A minibinder and its variants against a DUF2380 domain-containing protein

The target was a DUF2380 domain-containing protein from Methylococcaceae, represented by this sequence: MNRLNTTAALFLILLSSNTGYAAQRIAILNFELNDITSLPNNQAEWVRTASMQPLLEQTISRLGDYDIVRIPLNEQKTANAGIGYLFRFHDAAAHLGKKFAADWIIVSLHSKPSFLESSLIADVIDVQTASLVEELYVDLKGNHAKVTGRVIKELARKVNQVISPQKKSHRQE

The starting design was a minibinder of 70 residues: MTERERRLAELKAELTALHDEYSPATGGFTPDTHREIIRAYLVALDSPDFDEAGRRLRALFEKIKRRAQQ

Computed backbone of the complex, before any changes:
């Protein structure tokens, strides 16, 4: 038995625990399209919605030092018992995040209650406590790709305000 | 497409028509009204009792219309 390897493994585990995560681990789920209209551009709305997760991931990565946890779409679909299930049931979302060792899981809707109005609604869920910390709402006014990018930047800033270590410390006070 | 999905599509069309009638008169829904609509719709999609879910959505439509007329 190599006692040096055993000692090194225990030391590495303790160092990882004690140094903590210099970067918090954030899981950003694929956005669910909740389109309650008859869409003349239904394919375009699916494509637009599919673009939102990578845009949010990219933008959040620029705002802070985060480790992005990518949850495979099939894992999301399996855990999502129906449309909006993970959005409504925060303990289920947290369980999925925990499976992938995330500190945060972001569960978002692209909601279209009508042709003229859209919104992005993002639940910021603390995986350890299995609780919703904040629900973020941004209007999505317009169909153009530039509008999507601008609104995702706004959403990313709001998410960063919630999960940033400095701002989280002040919030806990 | 299931019969339940078809009936929900009909309610979606009705909600869209309500919104289109409401929005020009009021300049759009408030964020609280949007959240109310979205959550009611998610509950309806997940409901085992489609007839009750439909009645609740229609009651919400009438409440929003009445609110807009004030």
């Amino acid at each position: 038995m190599n006692r040096l390897n055993t000692t090194a493994a225990l030391f590495l585990i303790l160092l990882s625990s004690n140094t903590g995560y210099a970067a918090q681990r954030i899981a950003i789920l694929n956005f669910e399209l909740n389109d309650i209209t008859s869409l003349p551009n239904n394919q375009a709305e699916w494509v637009r919605t599919a673009s939102m997760q990578p845009l949010l991931e990219q933008t959040i990565s620029r705002l802070g030092d985060y480790d992005i946890v990518r949850i495979p779409l099939n894992e999301q679909k399996t855990a999502n018992a129906g449309i909006g299930y993970l959005f409504r049931f925060h303990d289920a979302a947290a369980h999925l995040g925990k499976k992938f060792a995330a500190d945060w899981i972001i569960v978002s809707l692209h909601s279209k209650p009508s042709f003229l109005e859209s919104s992005l609604i993002a639940d910021v869920i603390d995986v350890q406590t299995a609780s919703l910390v904040e629900e973020l709402y941004v209007d999505l006014k317009g169909n153009h790709a530039k509008v999507t990018g601008r609104v995702i930047k706004e959403l990313a800033r709001k998410v960063n305000q919630v999960i940033s270590p400095q701002k989280k410390s002040h919030r806990q006070e | 497409m299931t019969e339940r999905e078809r009936r929900l599509a009909e309610l979606k069309a009705e909600l869209t028509a309500l919104h289109d009638e409401y929005s020009p008169a009021t300049g759009g829904f408030t964020p609280d009204t949007h959240r109310e609509i979205i959550r009611a719709y998610l509950v309806a999609l997940d409901s085992p009792d489609f007839d009750e879910a439909g009645r609740r959505l229609r009651a919400l439509f009438e409440k929003i219309k009445r609110r807009a007329q004030q």

The site combined several target strands with neighbouring loops and a stretch of helix. From the binder's first helix, K12 and L15 lay against target I36, while H19 reached target S114 and E117. Along the second helix, binder P31, H34 and R35 gathered around target Y137, I38 and Y41 covered the strands and an adjoining loop, and L42 met target I83, F87 and R88. Binder R39 and D46 formed salt bridges with target E135 and R88, respectively.

All structures and outcomes here were predicted computationally and have not been tested by experiment. Each variant was made from the running best, initially the starting design, and compared with it. Substitutions always refer to the binder.

Y41→I was predicted to impair binding. The tyrosine, on the second helix, had rested against target N34 and I36, and the variant could not be placed on the target with confidence. In this setting, the shorter isoleucine may have been unable to cover the same surface.

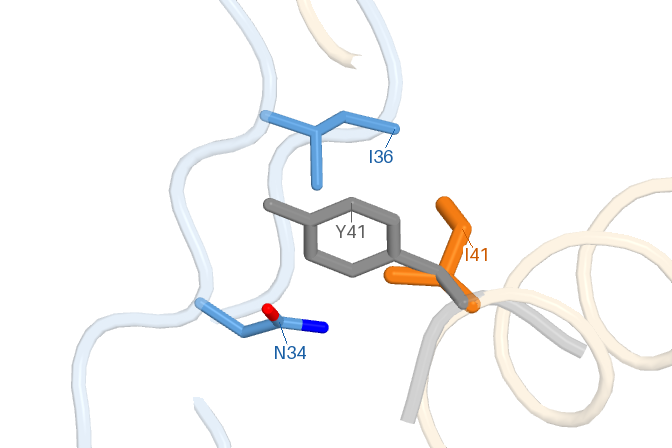
The Y41→I variant is laid onto the earlier pose near target N34 and I36, with the old side chain gray, the new one orange and target residues blue. In every panel, a dashed line is a polar contact in that particular model; a bond that most other predictions lack is treated as absent in the text.

With R39→D, predicted affinity decreased sharply. The arginine had formed a salt bridge with target E135, on a strand, and no reliable pose emerged without it. Aspartate would bring a negative charge toward that carboxylate, plausibly turning attraction into repulsion.

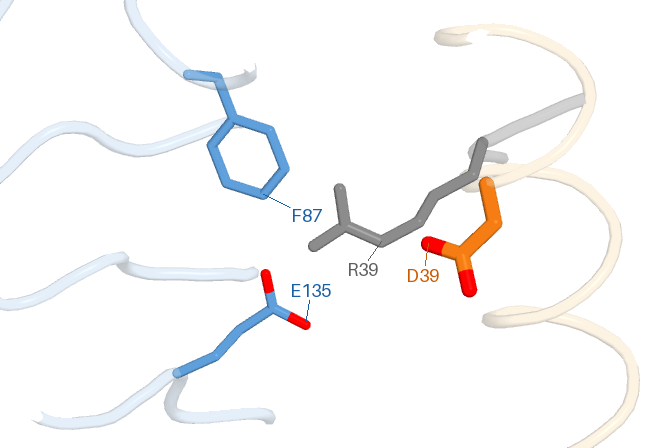
R39→D is shown with target F87 and E135.

H19→N came out behind in the prediction. On the first helix, the histidine had both touched and hydrogen-bonded to the target loop residues S114 and E117. Asparagine can also form hydrogen bonds, but it is smaller and has no ring, so it may have spanned the gap poorly. The variant's placement was too uncertain to confirm this.

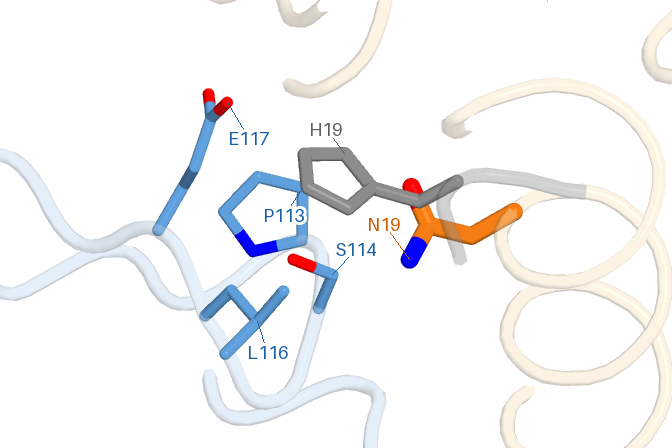
H19→N is overlaid on the earlier pose beside target P113, S114, L116 and E117.

R39→I was predicted to diminish binding. It removed the salt bridge to target E135 and left no dependable bound arrangement. Since isoleucine is neutral, losing the arginine appeared costly in itself, and repulsion may have accounted for the greater cost of aspartate.

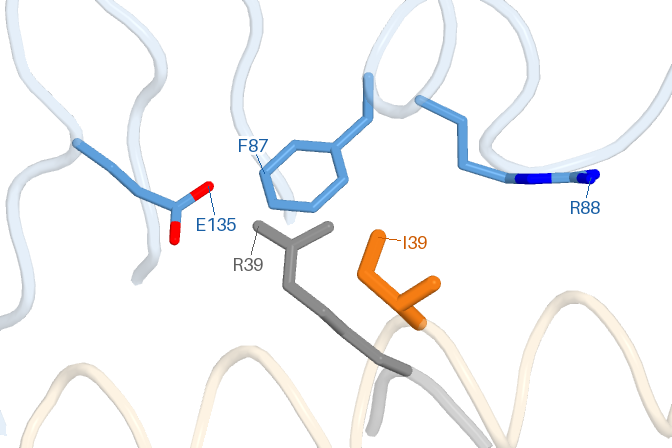
R39→I appears with target F87, R88 and E135.

I38→A was predicted to boost binding greatly, and the variant became the running best. The isoleucine had pressed against target strand residues S111 and I121. Alanine gave up those contacts, and its backbone made a hydrogen bond to target N34. Other contacts appeared on both helices: binder T16 hydrogen-bonded to the backbone of target S38, binder H34 met target S119, and binder R39 added a salt bridge to target D123. Such scattered gains suggest that the branched side chain had propped the helix away from the strands, and that a methyl group let the binder settle closer.

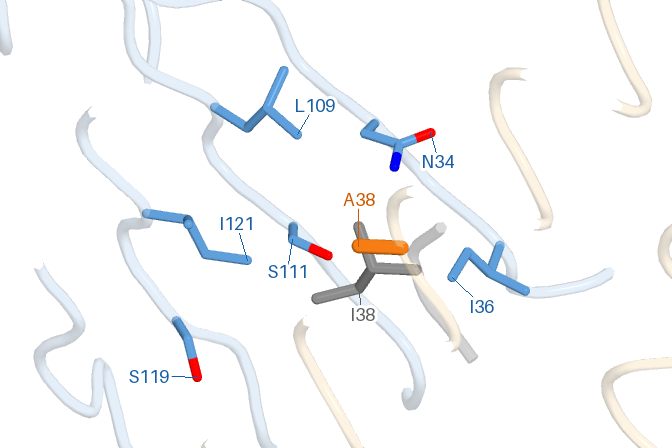
I38→A is shown among target N34, I36, L109, S111, S119 and I121.

H19→Q/R35→Y/A38→H came out far behind in the prediction. In the running best, binder H19 lay against target P113 and S114 and hydrogen-bonded to the P113 backbone. Binder R35 stretched over target I121, E135 and Y137, engaging both the charge and the backbone of E135, and binder A38 had its backbone bond to target N34. The variant had no trustworthy pose. Renewed bulk at 38, a lost charge at 35 and a lost ring at 19 were all plausible causes, but could not be separated.

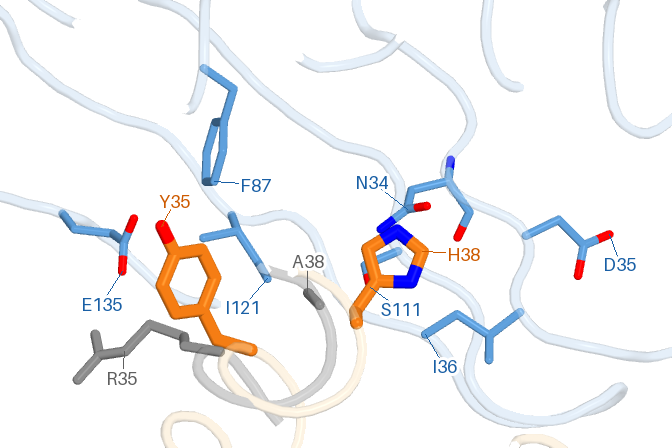
A38→H and R35→Y are superimposed on the earlier pose with target N34, D35, I36, F87, S111, I121 and E135.

Predicted affinity decreased steeply for T16→I/L42→M/L45→Y. Binder T16 had hydrogen-bonded to the backbone of target I36 and S38. On the second helix, L42 had nestled among target N34, I83, G84, R88 and L109, with L45 also touching target I83. No convincing complex was obtained. The missing hydroxyl or crowding by the longer side chains could have been responsible, though no single substitution could be blamed.

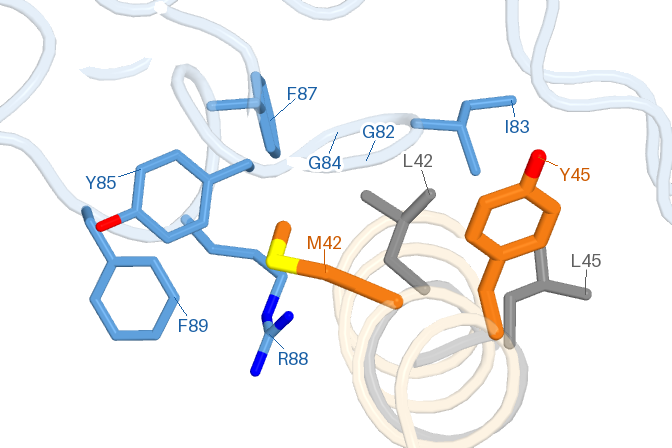
L42→M and L45→Y are laid onto the earlier pose near target G82, I83, G84, Y85, F87, R88 and F89.

H19→Y was predicted to improve binding and joined A38 in the running best. Tyrosine kept the contacts with target P113 and S114, and exchanged the hydrogen bond to the P113 backbone for packing and a hydrogen bond at target E117, probably through its longer reach. Binder Y41 also gained contact with target P113, and binder L42 with target F87. These gains apparently outweighed losses on the first helix, where K12 no longer engaged target T37 or the backbone of target D35, and T16 lost its bond to target S38.

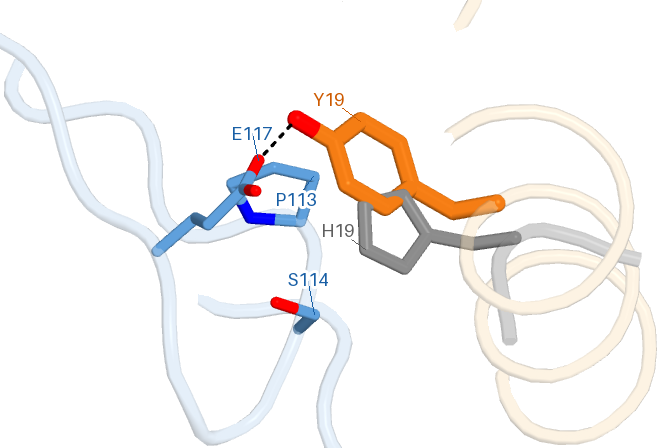
H19→Y is shown beside target P113, S114 and E117.

Y19→H/P24→A/Y41→I came out ahead in the prediction, and all three substitutions were carried forward. The restored histidine touched only target P113, and position 24 had no lasting target contact before or after. Binder I41 kept the contact with target I36 but not with P113. Elsewhere, binder D20 gained a hydrogen bond to target S114, while binder L42 lost touch with target I83. These contacts did not readily explain the gain, and no one substitution could be credited. Y41→I had been predicted to be harmful in the starting design, so its effect may have depended on its neighbours, perhaps on a closer approach allowed by A38.

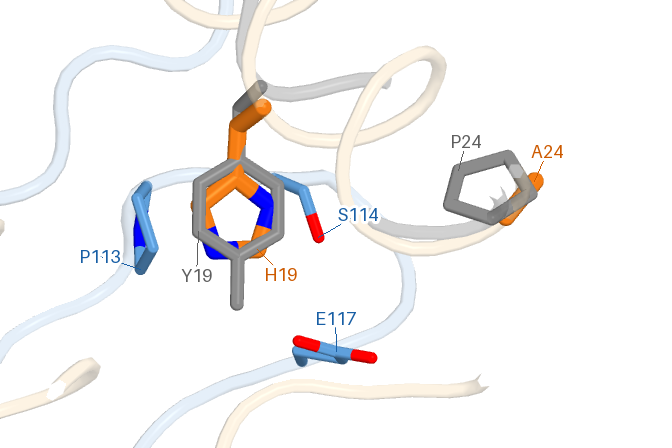
Y19→H and P24→A appear with target P113, S114 and E117.

L42→K was predicted to be very harmful. The leucine had been surrounded by target N34, G84, F87, R88 and L109. The variant adopted a different pose, in which the lysine hydrogen-bonded to the backbone of target K77 and T78. Burying a charge beside nonpolar side chains and an arginine is costly, which probably disfavored the original arrangement.

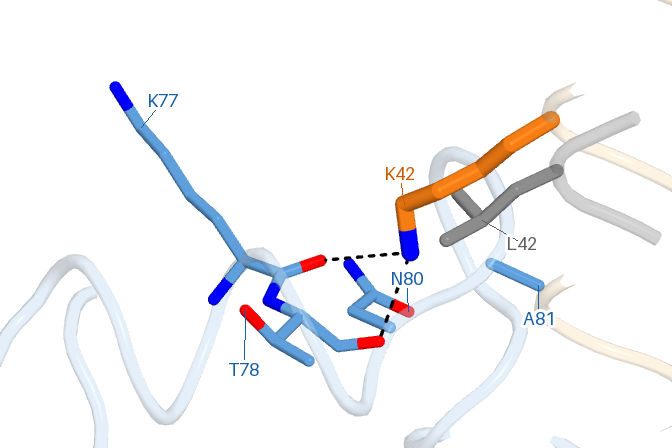
L42→K is shown with target K77, T78, N80 and A81, with the old binder laid onto the new pose.

D32→E left predicted affinity about the same and was not kept. Neither residue made steady contact with the target from this second-helix position, so an extra methylene with the same charge presumably had little to alter.

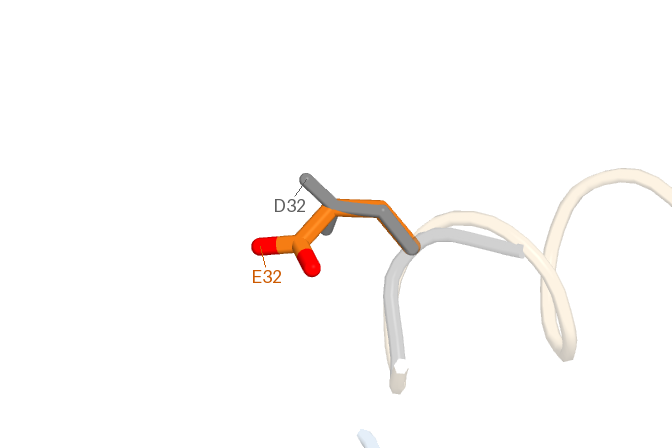
D32→E is shown with no target residue close enough to draw.

T26→I was predicted to be harmless but of no real benefit, and the running best stood. Neither side chain consistently engaged the target from this first-helix position, which may explain why trading a hydroxyl for hydrocarbon mattered so little.

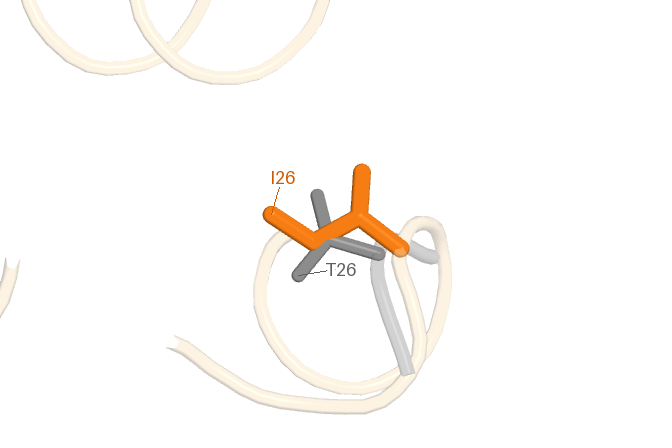
T26→I appears without target residues, as none lay near enough.

S23→N/R39→A/I41→M was predicted to impair binding severely. Binder S23 had only grazed target E117, whereas asparagine hydrogen-bonded to it, and methionine at 41 reached target P113 as well as I36. Alanine at 39, however, lost the salt bridges to target D123 and E135, along with the packing and backbone hydrogen bond at target F87. The pose shifted, and binder L15 parted from target I36. The earlier single substitutions at 39 made the missing arginine the likeliest cause, although this variant did not isolate it.

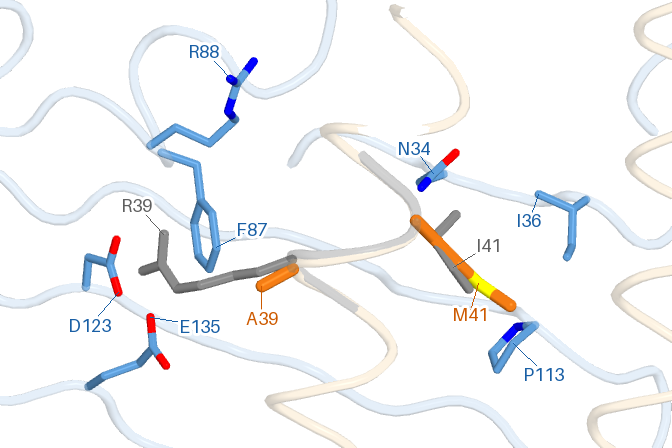
I41→M and R39→A are shown with target N34, I36, F87, R88, P113, D123 and E135.

V43→W came out about level in the prediction and was not retained. On the second helix, valine had just brushed target R88, while tryptophan lay against both R88 and F89 of the target helix. The added contact brought no evident advantage, possibly because it lay at the rim of the site.

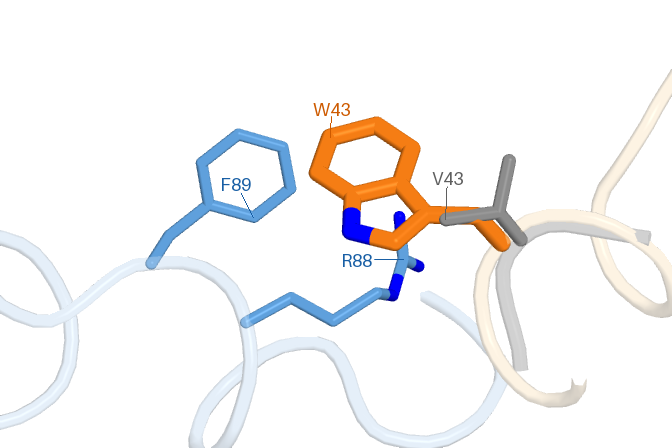
V43→W is shown beside target R88 and F89.

With T16→N, predicted affinity was essentially unchanged, and threonine stayed. Its hydrogen bond to the backbone of target I36 gave way to one from asparagine to the backbone of target P113, with packing against target I36 and T37. Binder D46 gained contact with target G82 and a bond to the backbone of target I83, while binder L15 lost target I36. The gains and losses seem to have cancelled.

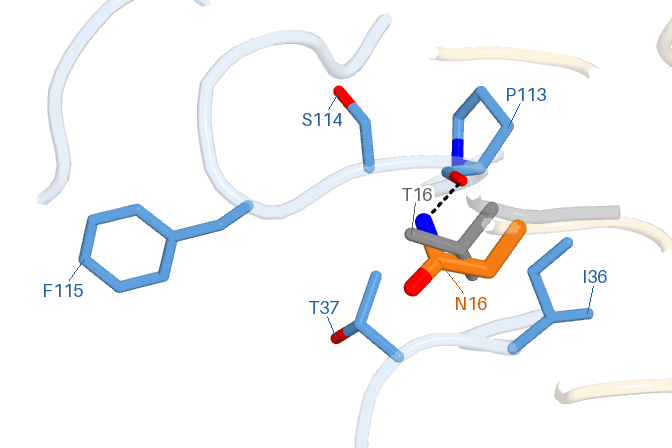
T16→N appears among target I36, T37, P113, S114 and F115.

The best design overall carried P24→A/I38→A/Y41→I, had a confidently modelled interface and came out far ahead of the start in the prediction: MTERERRLAELKAELTALHDEYSAATGGFTPDTHREIARAILVALDSPDFDEAGRRLRALFEKIKRRAQQ

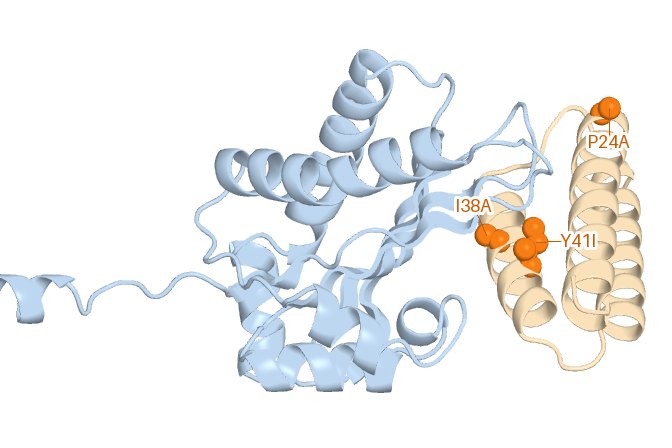
The whole final complex is shown with the target pale blue, the binder pale orange and side chains that differ from the start as orange spheres.

Against this target, the predictions favored a second helix with a small side chain at 38, facing the target strands; arginine at 39, pairing with target D123 and E135; and nonpolar leucine at 42, beside target F87 and L109. Around these, the best design kept binder R35 against target E135, binder P31 and H34 on target Y137, and binder D46 paired with target R88, although none of these was tested alone. Target I36 was met by binder K12, L15, T16 and a hydrophobic residue at 41, whose preferred size seemed to depend on context. At binder position 19, a ring capable of hydrogen bonding, histidine or tyrosine, suited the target loop around P113. The predictions argued against bulk at 38, loss of the positive charge at 39, lysine at 42 and asparagine at 19, and showed no benefit from larger side chains at the outlying positions 26, 32 and 43.